Side-chain recognition at an antibody interface with the mutator protein

The target is the mutator protein (7,8-dihydro-8-oxoguanine-triphosphatase): MTVRTPDPNPGWLSEGDLYEARSRLPMIYVEAVPVRLDPLGYVNEVGLLLQADDDASMIRSLVSGRVLYRETIRAALMRHIEKDLGPLALPQLPLSPVPFTVAEYFPAPSQTGFTDERQHAVSLAYVIPVTGECSPRQDALELTWMTPQEVLSPLVQAEFDGGRGELVKQALAFAGFNPA

The starting antibody Fv has a heavy chain (HC) and a light chain (LC), each numbered sequentially: VH: EVQLQESGPSLVKPSQTLSLTCSVTGDSVTHSIQSWIRKFPGNKLEYMGYILINGRTSYHPSLKSRISITRDTSKNQYYLQLNSVTTEDTATYYCARFPQNYWGQGTSVTVSS VL: DIVLTQSPATLSVTPGDSVSLSCRASQSVGDFLHWYQQKSHESPRLLIKYATTRASGIPSRFSGSGSGTDFTLSINSVETEDFGMYFCQQDESDPLTFGGGTKLEIK

Folding the sequences together gives this model.
Amino acid sequence: MTVRTPDPNPGWLSEGDLYEARSRLPMIYVEAVPVRLDPLGYVNEVGLLLQADDDASMIRSLVSGRVLYRETIRAALMRHIEKDLGPLALPQLPLSPVPFTVAEYFPAPSQTGFTDERQHAVSLAYVIPVTGECSPRQDALELTWMTPQEVLSPLVQAEFDGGRGELVKQALAFAGFNPA
Amino acid sequence: EVQLQESGPSLVKPSQTLSLTCSVTGDSVTHSIQSWIRKFPGNKLEYMGYILINGRTSYHPSLKSRISITRDTSKNQYYLQLNSVTTEDTATYYCARFPQNYWGQGTSVTVSS
Amino acid sequence: DIVLTQSPATLSVTPGDSVSLSCRASQSVGDFLHWYQQKSHESPRLLIKYATTRASGIPSRFSGSGSGTDFTLSINSVETEDFGMYFCQQDESDPLTFGGGTKLEIK
């Protein structure tokens, strides 16, 4: 008996099918680094999610999720932005979004520096300006806005898992911010 | 508005364990880095250690054998435990929250027989 | 351990003077260097974060400069409320450390 809201995209997989797919295929993900821009177009704040880990621990995370069968990249980004930031986030997403990088996640530590113990995944990563009111969705997610300098600090970097701290560093290098 | 308040004994005997509590209101203790800092007589500050949102801790090397920082999310508190104290541990103890930079008012602890 | 050396240890000035406080790190801390003010019986108050960025609510007479190993806190036209202790602090690497402090006192 499921108690979760089903994924509205008809390409979703049951838990059993997802487990089997992860054992046989690289999975395709999108990740988004939500940003608020200053009037000059530089990144002023970065939106970071807090994800509960089962033992009263939290992990810094990003808007993310699978691209489903027959789903476009743009549709997947919009769906996961709404899922993680709510319907009023007002993302500025072009018609043909281009990732700032591709992160390759492996179940064991690798030369890529990206680790996800569940799967081998190829993640397309985007910087997404938002202008609306962001409210994290359920499942113990919280949203924190930090300045680029706060996010880049070694202390905050240590709170990321799976190499996502480095991913955020690359997002800031791509998008540009005013260090002072 | 996030607020931090230290509580605990003001006097501890040598060789005992110092136990302090930081009570956090206005946000969850798990949403930021929670730290303990102390100020010695003579206006010197020591960063004792911290606990990350993921529960990992880091301690000053000179304290590592006798310090513990823990938290309780249901009470929204985090704790300092310092074992085997000596008179050199006499200080004002602060809890602090970063990077947002919120500090408690500090609590004075004297270690004396 | 990164040692932060502050100089001078004490600085005696008249209100209205402009002053500079030095902090030197034993190895590079990039811009992960912060300045605090602490008055008697108060908690430390953040003045400057990340070497140059004034914290919210801090008057414009305070400014920070430097990167790497040499840092300066400047106070333009010292006011009577500015007297007290000033500390630099680095969070580039563990263990996190404070400088020894500079006391700003009335002449």
């Amino acid at each position: 008996m499921t108690v979760r809201t089903p994924d509205p995209n008809p390409g979703w997989l049951s838990e059993g099918d997802l487990y089997e797919a992860r054992s046989r295929l690289p999975m395709i993900y999108v990740e988004a680094v939500p940003v608020r821009l200053d009037p000059l177009g530089y990144v002023n704040e970065v939106g970071l999610l807090l994800q509960a880990d089962d033992d009263a621990s939290m992990i810094r995370s990003l808007v993310s999720g699978r691209v489903l069968y027959r789903e476009t990249i743009r549709a997947a980004l919009m769906r996961h932005i709404e899922k993680d930031l709510g319907p009023l986030a007002l993302p500025q997403l072009p018609l043909s979004p281009v990732p700032f990088t591709v992160a390759e996640y492996f179940p064991a530590p690798s030369q890529t520096g990206f680790t996800d113990e569940r799967q081998h995944a190829v993640s397309l990563a985007y910087v997404i300006p938002v202008t609306g009111e962001c409210s994290p969705r359920q499942d113990a997610l919280e949203l924190t806005w930090m300045t680029p300098q706060e996010v880049l600090s070694p202390l905050v970097q240590a709170e990321f898992d799976g190499g996502r701290g480095e991913l955020v560093k690359q997002a800031l290098a791509f998008a540009g911010f005013n260090p002072a | 508005e996030v607020q931090l308040q230290e509580s605990g004994p003001s006097l501890v005997k040598p060789s005992q364990t110092l136990s302090l509590t930081c009570s956090v209101t206005g946000d969850s203790v798990t949403h930021s880095i929670q730290s303990w800092i102390r100020k010695f007589p003579g206006n010197k500050l020591e960063y004792m250690g911290y606990i990350l949102i993921n529960g990992r801790t880091s301690y000053h090397p000179s304290l590592k054998s006798r310090i513990s920082i823990t938290r309780d999310t249901s009470k929204n508190q985090y704790y300092l435990q310092l074992n085997s104290v000596t008179t050199e541990d006499t200080a004002t103890y602060y809890c602090a929250r970063f990077p947002q930079n919120y500090w408690g008012q500090g609590t004075s602890v004297t270690v004396s027989s | 351990d990164i040692v932060l050396t502050q100089s001078p240890a004490t600085l005696s000035v008249t209100p209205g003077d402009s002053v500079s406080l030095s902090c030197r790190a034993s190895q590079s801390v990039g811009d992960f260097l912060h300045w605090y003010q602490q008055k008697s019986h108060e908690s430390p108050r953040l003045l400057i974060k990340y070497a140059t960025t004034r914290a919210s609510g801090i008057p414009s007479r305070f400014s920070g400069s430097g990167s790497g190993t040499d840092f300066t806190l400047s106070i333009n036209s010292v006011e009577t409320e500015d007297f007290g202790m000033y500390f630099c602090q680095q969070d580039e690497s563990d263990p996190l450390t404070f400088g020894g402090g500079t006391k700003l006192e009335i002449k």

All structures and binding effects described here come from computational prediction, not from experiment.

The first candidate carries LC Tyr50Asn, and its predicted binding deteriorates sharply from that of the starting design, the initial reference. The tyrosine, in CDR-L2, lies against target Gln149 and Glu150. With asparagine, no reliable binding arrangement emerges, possibly because the short amide cannot replace the ring's broad surface.

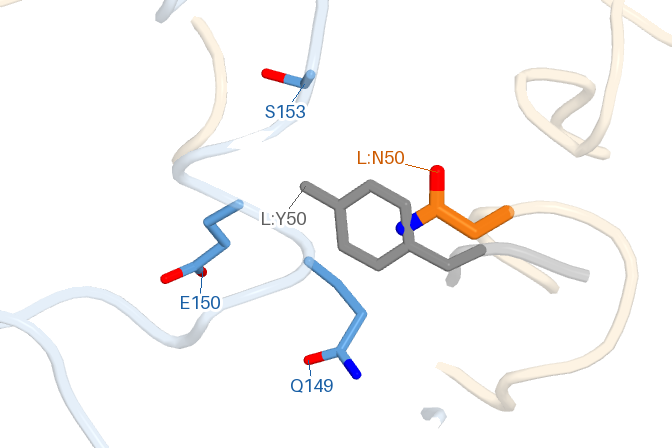
LC Tyr50Asn is shown with target Gln149, Glu150 and Ser153, with the old side chain gray, the new one orange and the target residues blue. These views use one predicted model apiece and draw its polar contacts as dashes; the text follows the consensus of the predictions, so the two can differ.

HC Tyr50Trp is predicted to make binding much weaker. This CDR-H2 tyrosine rests on target Leu155, whereas the tryptophan variant cannot be placed with confidence. The larger indole may not fit the same space.

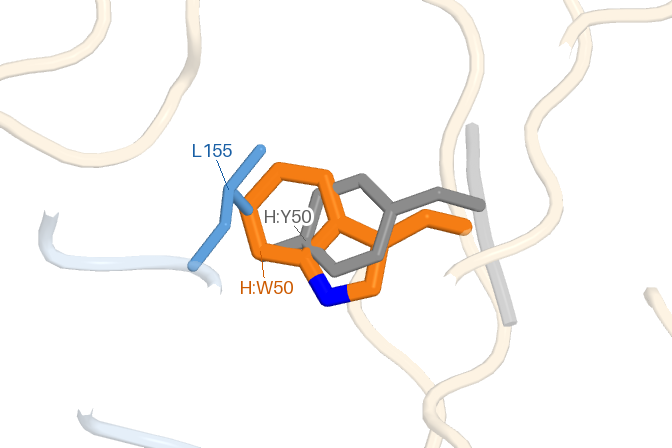
HC Tyr50Trp is shown with target Leu155.

With HC Thr30Ile, HC Leu52Trp and LC Phe32Val together, predicted binding falls far below the reference. Originally, HC Thr30 touches target Met58, HC Leu52 meets target Ala158 and Glu159, and LC Phe32 covers target Leu152, Ser153 and Pro154. The new complex is uncertain, and crowding from tryptophan cannot be separated from the other changes.

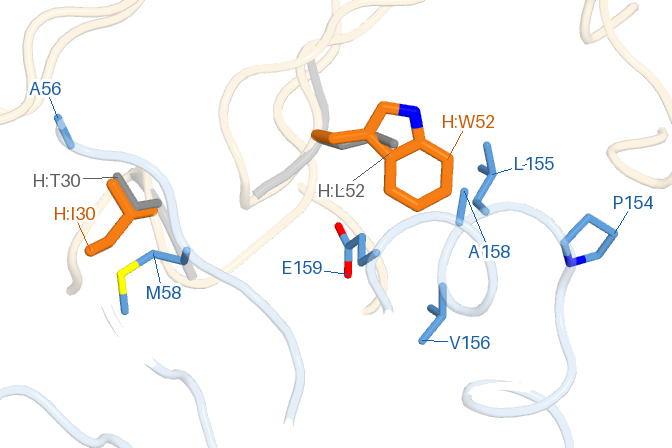
HC Leu52Trp and HC Thr30Ile, overlaid on the earlier design's pose, are shown near target Met58, Ala158 and Glu159.

After HC Ile53Leu, LC Tyr50Thr and LC Thr53His, modelled binding deteriorates greatly, leaving no dependable geometry. In the reference, HC Ile53 forms a backbone hydrogen bond with target Met58 and nestles against that strand and target Glu159, while LC Thr53 only grazes the target. Losing the LC Tyr50 ring again could suffice, so the leucine cannot be judged separately.

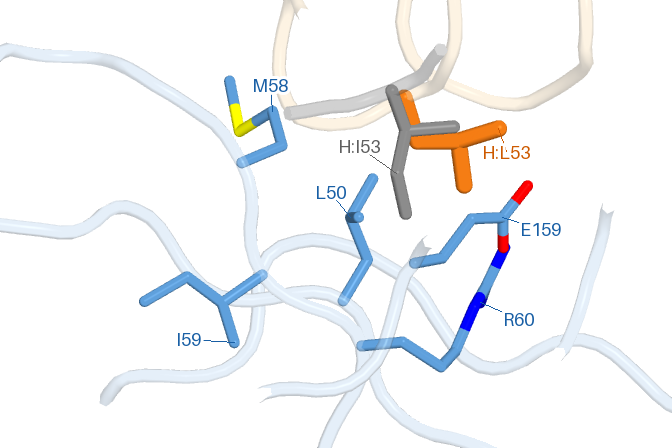
HC Ile53Leu is shown with target Met58, Ile59, Arg60 and Glu159.

On this prediction, LC Leu96Ala would make binding much weaker. The CDR-L3 leucine joins HC Ile33 and HC Tyr50 around target Leu155. The alanine variant has no trustworthy placement, which suggests that a methyl group leaves this hydrophobic enclosure incomplete.

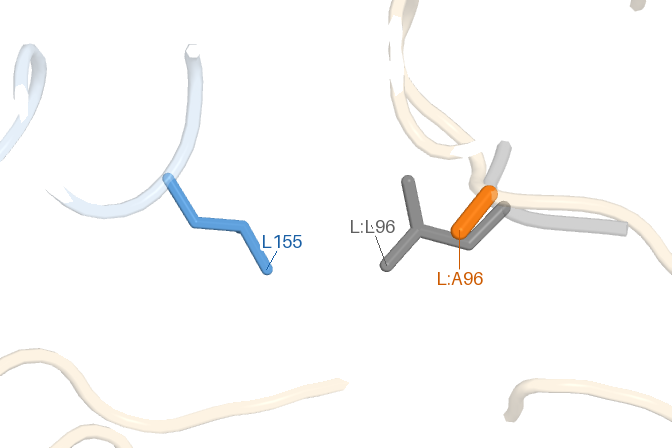
LC Leu96Ala is shown with target Leu155.

With LC Asp31Phe, predicted binding improves over the reference. The CDR-L1 aspartate scarcely reaches target Gln149, but the phenylalanine lies against it. The added contact surface apparently outweighs a new approach of like charges, between HC Asp27 and target Glu142. This candidate becomes the reference.

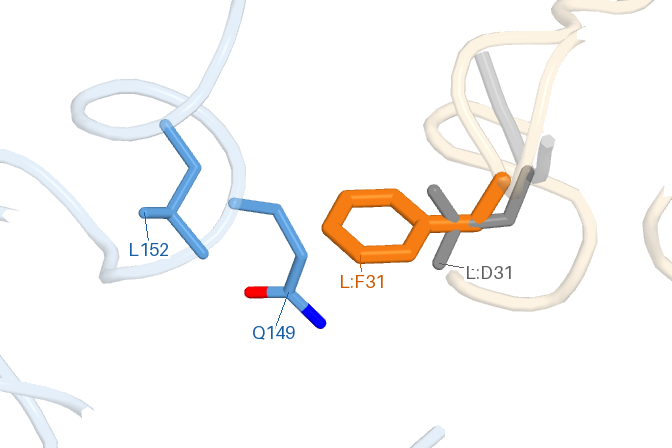
LC Asp31Phe is shown with target Gln149 and Leu152.

Computed binding after LC Tyr50Arg deteriorates sharply. Arginine might in principle pair with target Glu150, but the tyrosine's contacts with that residue and target Gln149 give way to an unresolved complex. Complementary charge seems a poor substitute for the ring's fit.

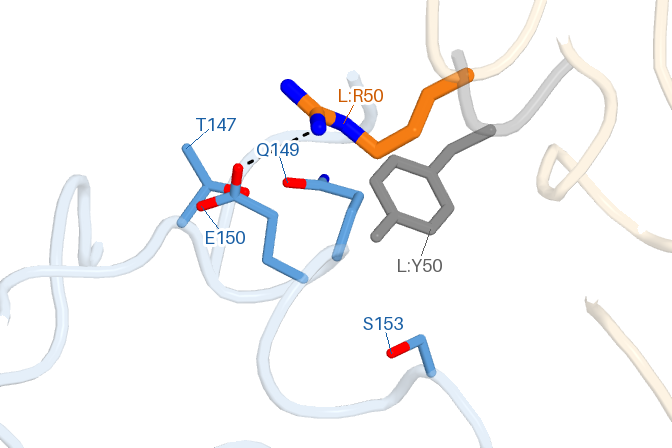
LC Tyr50Arg is shown with target Gln149 and Glu150.

HC Ile33Ser, HC Ile53Tyr and HC Gly55Asp together are expected to make binding much weaker. HC Ile33 contacts target Leu155 and Glu159, HC Ile53 fits against the target's Met58 strand, and HC Gly55 just brushes target Ser57. The variant gives no credible arrangement, so lost hydrophobic surface, added bulk and new charge all remain possible causes.

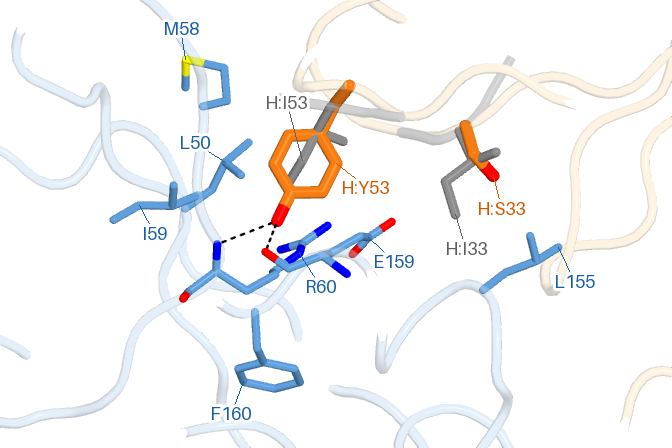
HC Ile53Tyr and HC Ile33Ser are shown with target Met58, Ile59, Leu155 and Glu159.

With LC Asp91Glu, modelled binding improves over the reference. The CDR-L3 aspartate only skims target Pro154 and Leu155. Glutamate keeps the charge and hydrogen-bonds to target Ser153, presumably because its extra methylene supplies the reach. Elsewhere, LC Phe31 gains contact with target Pro179, HC Leu52 with target Glu159, and HC Pro99 with target Glu150. The replacement is carried forward.

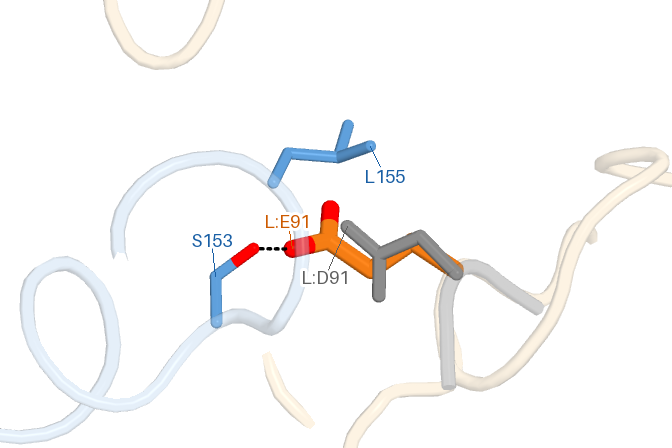
LC Asp91Glu is shown with target Ser153 and Leu155.

Predicted binding after HC Thr30Ala, HC Ile33Pro and HC Asn101Gly improves. Locally, little changes: HC position 30 still grazes target Ala56 and Met58, the CDR-H1 proline keeps isoleucine's contacts with target Leu155 and Glu159, and HC position 101 has no persistent target contact. However, HC Leu52 now reaches target Leu155, and HC Phe98 meets target Glu150 and Ser153. The benefit may therefore be indirect, although this candidate cannot assign it to one replacement. All three enter the reference.

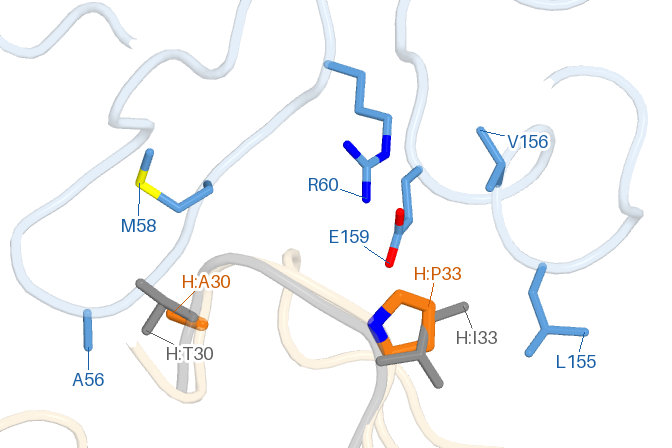
HC Ile33Pro and HC Thr30Ala are shown with target Ala56, Met58, Leu155 and Glu159.

On this prediction, HC His31Asn, HC Ile53Thr and LC Tyr50Ile would make binding much weaker. The histidine sits against target Leu50 and Glu142, which asparagine hardly touches. The threonine hydrogen-bonds to the backbone of target Met58 but gives up packing against target Met58, Ile59 and Arg60. The LC isoleucine still meets target Gln149 and Glu150. A new salt bridge from LC Lys49 to target Glu150 evidently fails to compensate, and the recently gained HC Leu52 and HC Phe98 contacts disappear.

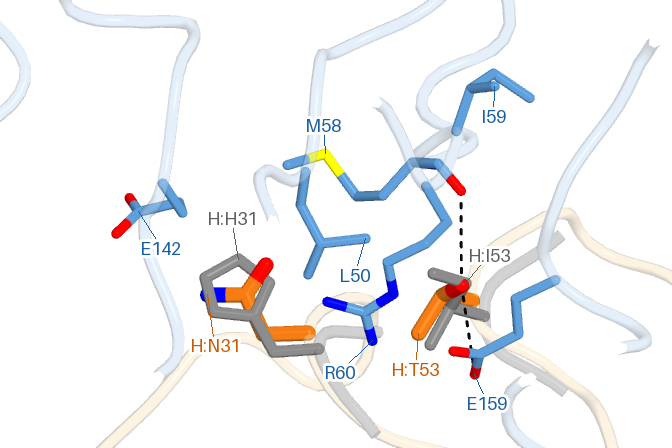
HC Ile53Thr and HC His31Asn are shown with target Leu50, Met58, Arg60 and Glu142.

With HC Arg56Lys, HC Pro99Val and LC Tyr50Ser, computed binding drops far below the reference. Lysine loses arginine's hydrogen bond to the backbone of target Ala158, and serine retains only a glancing contact with target Gln149. Valine preserves proline's contact with target Glu150, but neighboring HC Phe98 loses target Glu150 and Val156. Any of these losses could contribute.

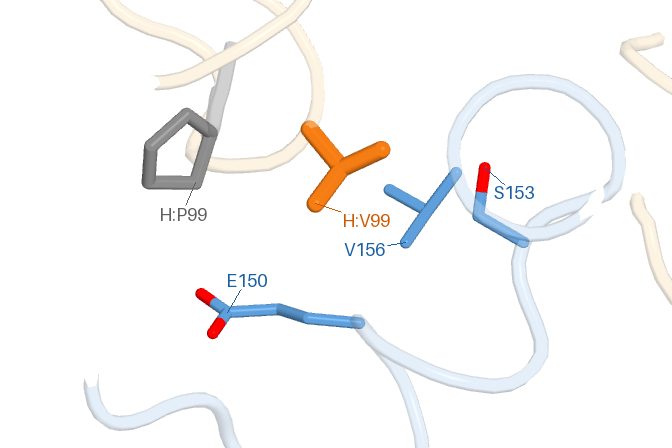
HC Pro99Val is shown with target Glu150, Ser153 and Val156.

Modelled binding after HC Pro99Tyr deteriorates. In place of the CDR-H3 proline's contact with target Glu150, tyrosine lies against target Leu155, Val156 and Glu159, hydrogen-bonding to the backbone of the first two and to the glutamate. Meanwhile, HC Leu52 loses target Leu155, Ala158 and Glu159. The tyrosine appears to win its contacts at the expense of a more valuable fit.

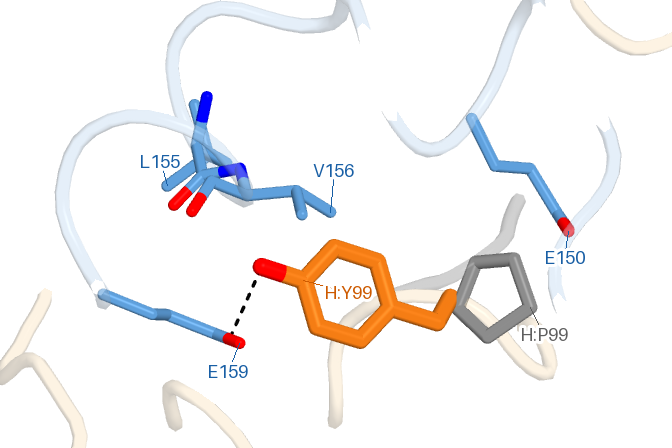
HC Pro99Tyr is shown with target Glu150, Leu155, Val156 and Glu159.

HC Pro33Ile, LC Phe31Leu and LC Tyr50Trp together are predicted to make binding much weaker. The isoleucine and tryptophan keep their predecessors' partners. By now, however, LC Phe31 spans target Gln149, Leu152, Phe177 and Pro179, and leucine holds none of them steadily, perhaps for lack of reach. HC Leu52 also loses target Leu155 and Glu159, and HC Ile53 loses a backbone hydrogen bond to that glutamate.

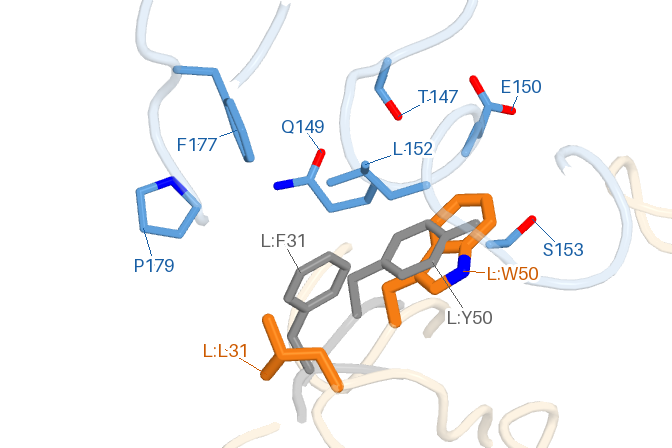
LC Tyr50Trp and LC Phe31Leu are shown with target Gln149, Glu150, Leu152, Phe177 and Pro179.

With HC Pro33Ile alone, predicted binding deteriorates versus the reference, though less severely. Both residues contact target Leu155 and Glu159, but with isoleucine, HC Leu52 loses target Leu155. This reversal isolates a benefit of proline, whose compact ring may let the leucine settle closer. It also suggests that the preceding pair of LC replacements carries an additional cost.

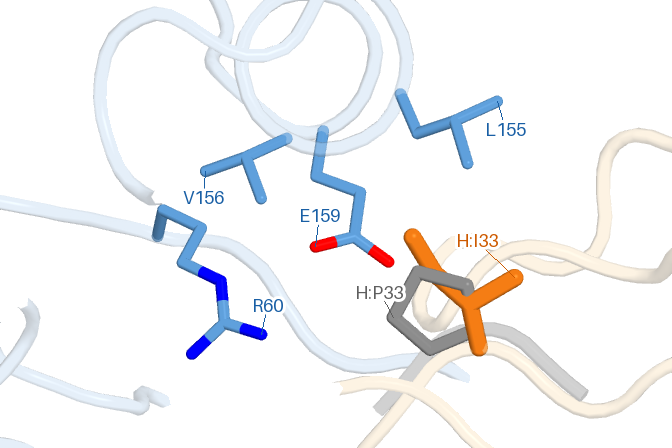
HC Pro33Ile is shown with target Leu155 and Glu159.

The best design combines HC Thr30Ala, HC Ile33Pro, HC Asn101Gly, LC Asp31Phe and LC Asp91Glu. It is predicted to bind far better than the starting design, with a confidently modelled interface.

Its sequence is: VH: EVQLQESGPSLVKPSQTLSLTCSVTGDSVAHSPQSWIRKFPGNKLEYMGYILINGRTSYHPSLKSRISITRDTSKNQYYLQLNSVTTEDTATYYCARFPQGYWGQGTSVTVSS VL: DIVLTQSPATLSVTPGDSVSLSCRASQSVGFFLHWYQQKSHESPRLLIKYATTRASGIPSRFSGSGSGTDFTLSINSVETEDFGMYFCQQEESDPLTFGGGTKLEIK

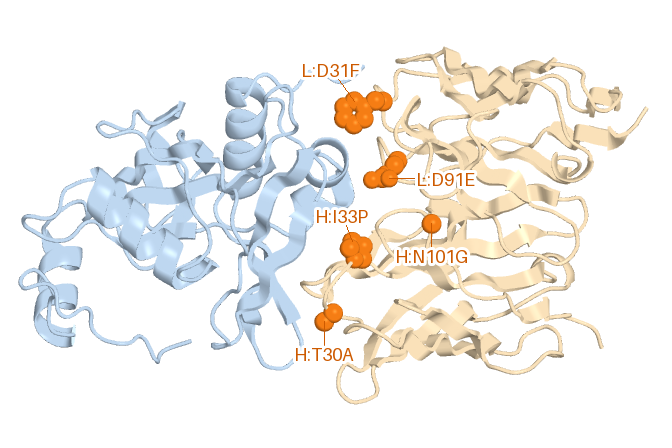
The final complex is shown with the target pale blue, the binder pale orange and the side chains that differ from the start as orange spheres.

For this target, the predictions favor a close, largely hydrophobic fit around its Leu155, provided by HC Pro33, HC Tyr50 and HC Leu52, with leucine kept at LC position 96. Beside it they favor aromatic rings: LC Phe31 over target Gln149, Leu152, Phe177 and Pro179, LC Phe32 over target Leu152 to Pro154, and LC Tyr50 against target Gln149 and Glu150. Every candidate lacking that tyrosine fares much worse, although only asparagine and arginine are examined alone. HC Phe98 and the compact HC Pro99 complete this surface.

The favored polar contacts depend on reach and placement. LC Glu91 hydrogen-bonds to target Ser153, HC Arg56 to the backbone of target Ala158, and framework HC Arg71 to that of target Ala56. HC Ile53 and HC Asn54 pair with the backbone of target Met58, while HC His31 covers target Leu50 and Glu142. Among these, only the glutamate is tested by a single replacement.

The predictions discourage shrinking LC Leu96, enlarging HC Tyr50 or HC Pro33, trading the LC Tyr50 ring for charge, and adding hydrogen bonds at HC position 99 at the cost of existing packing.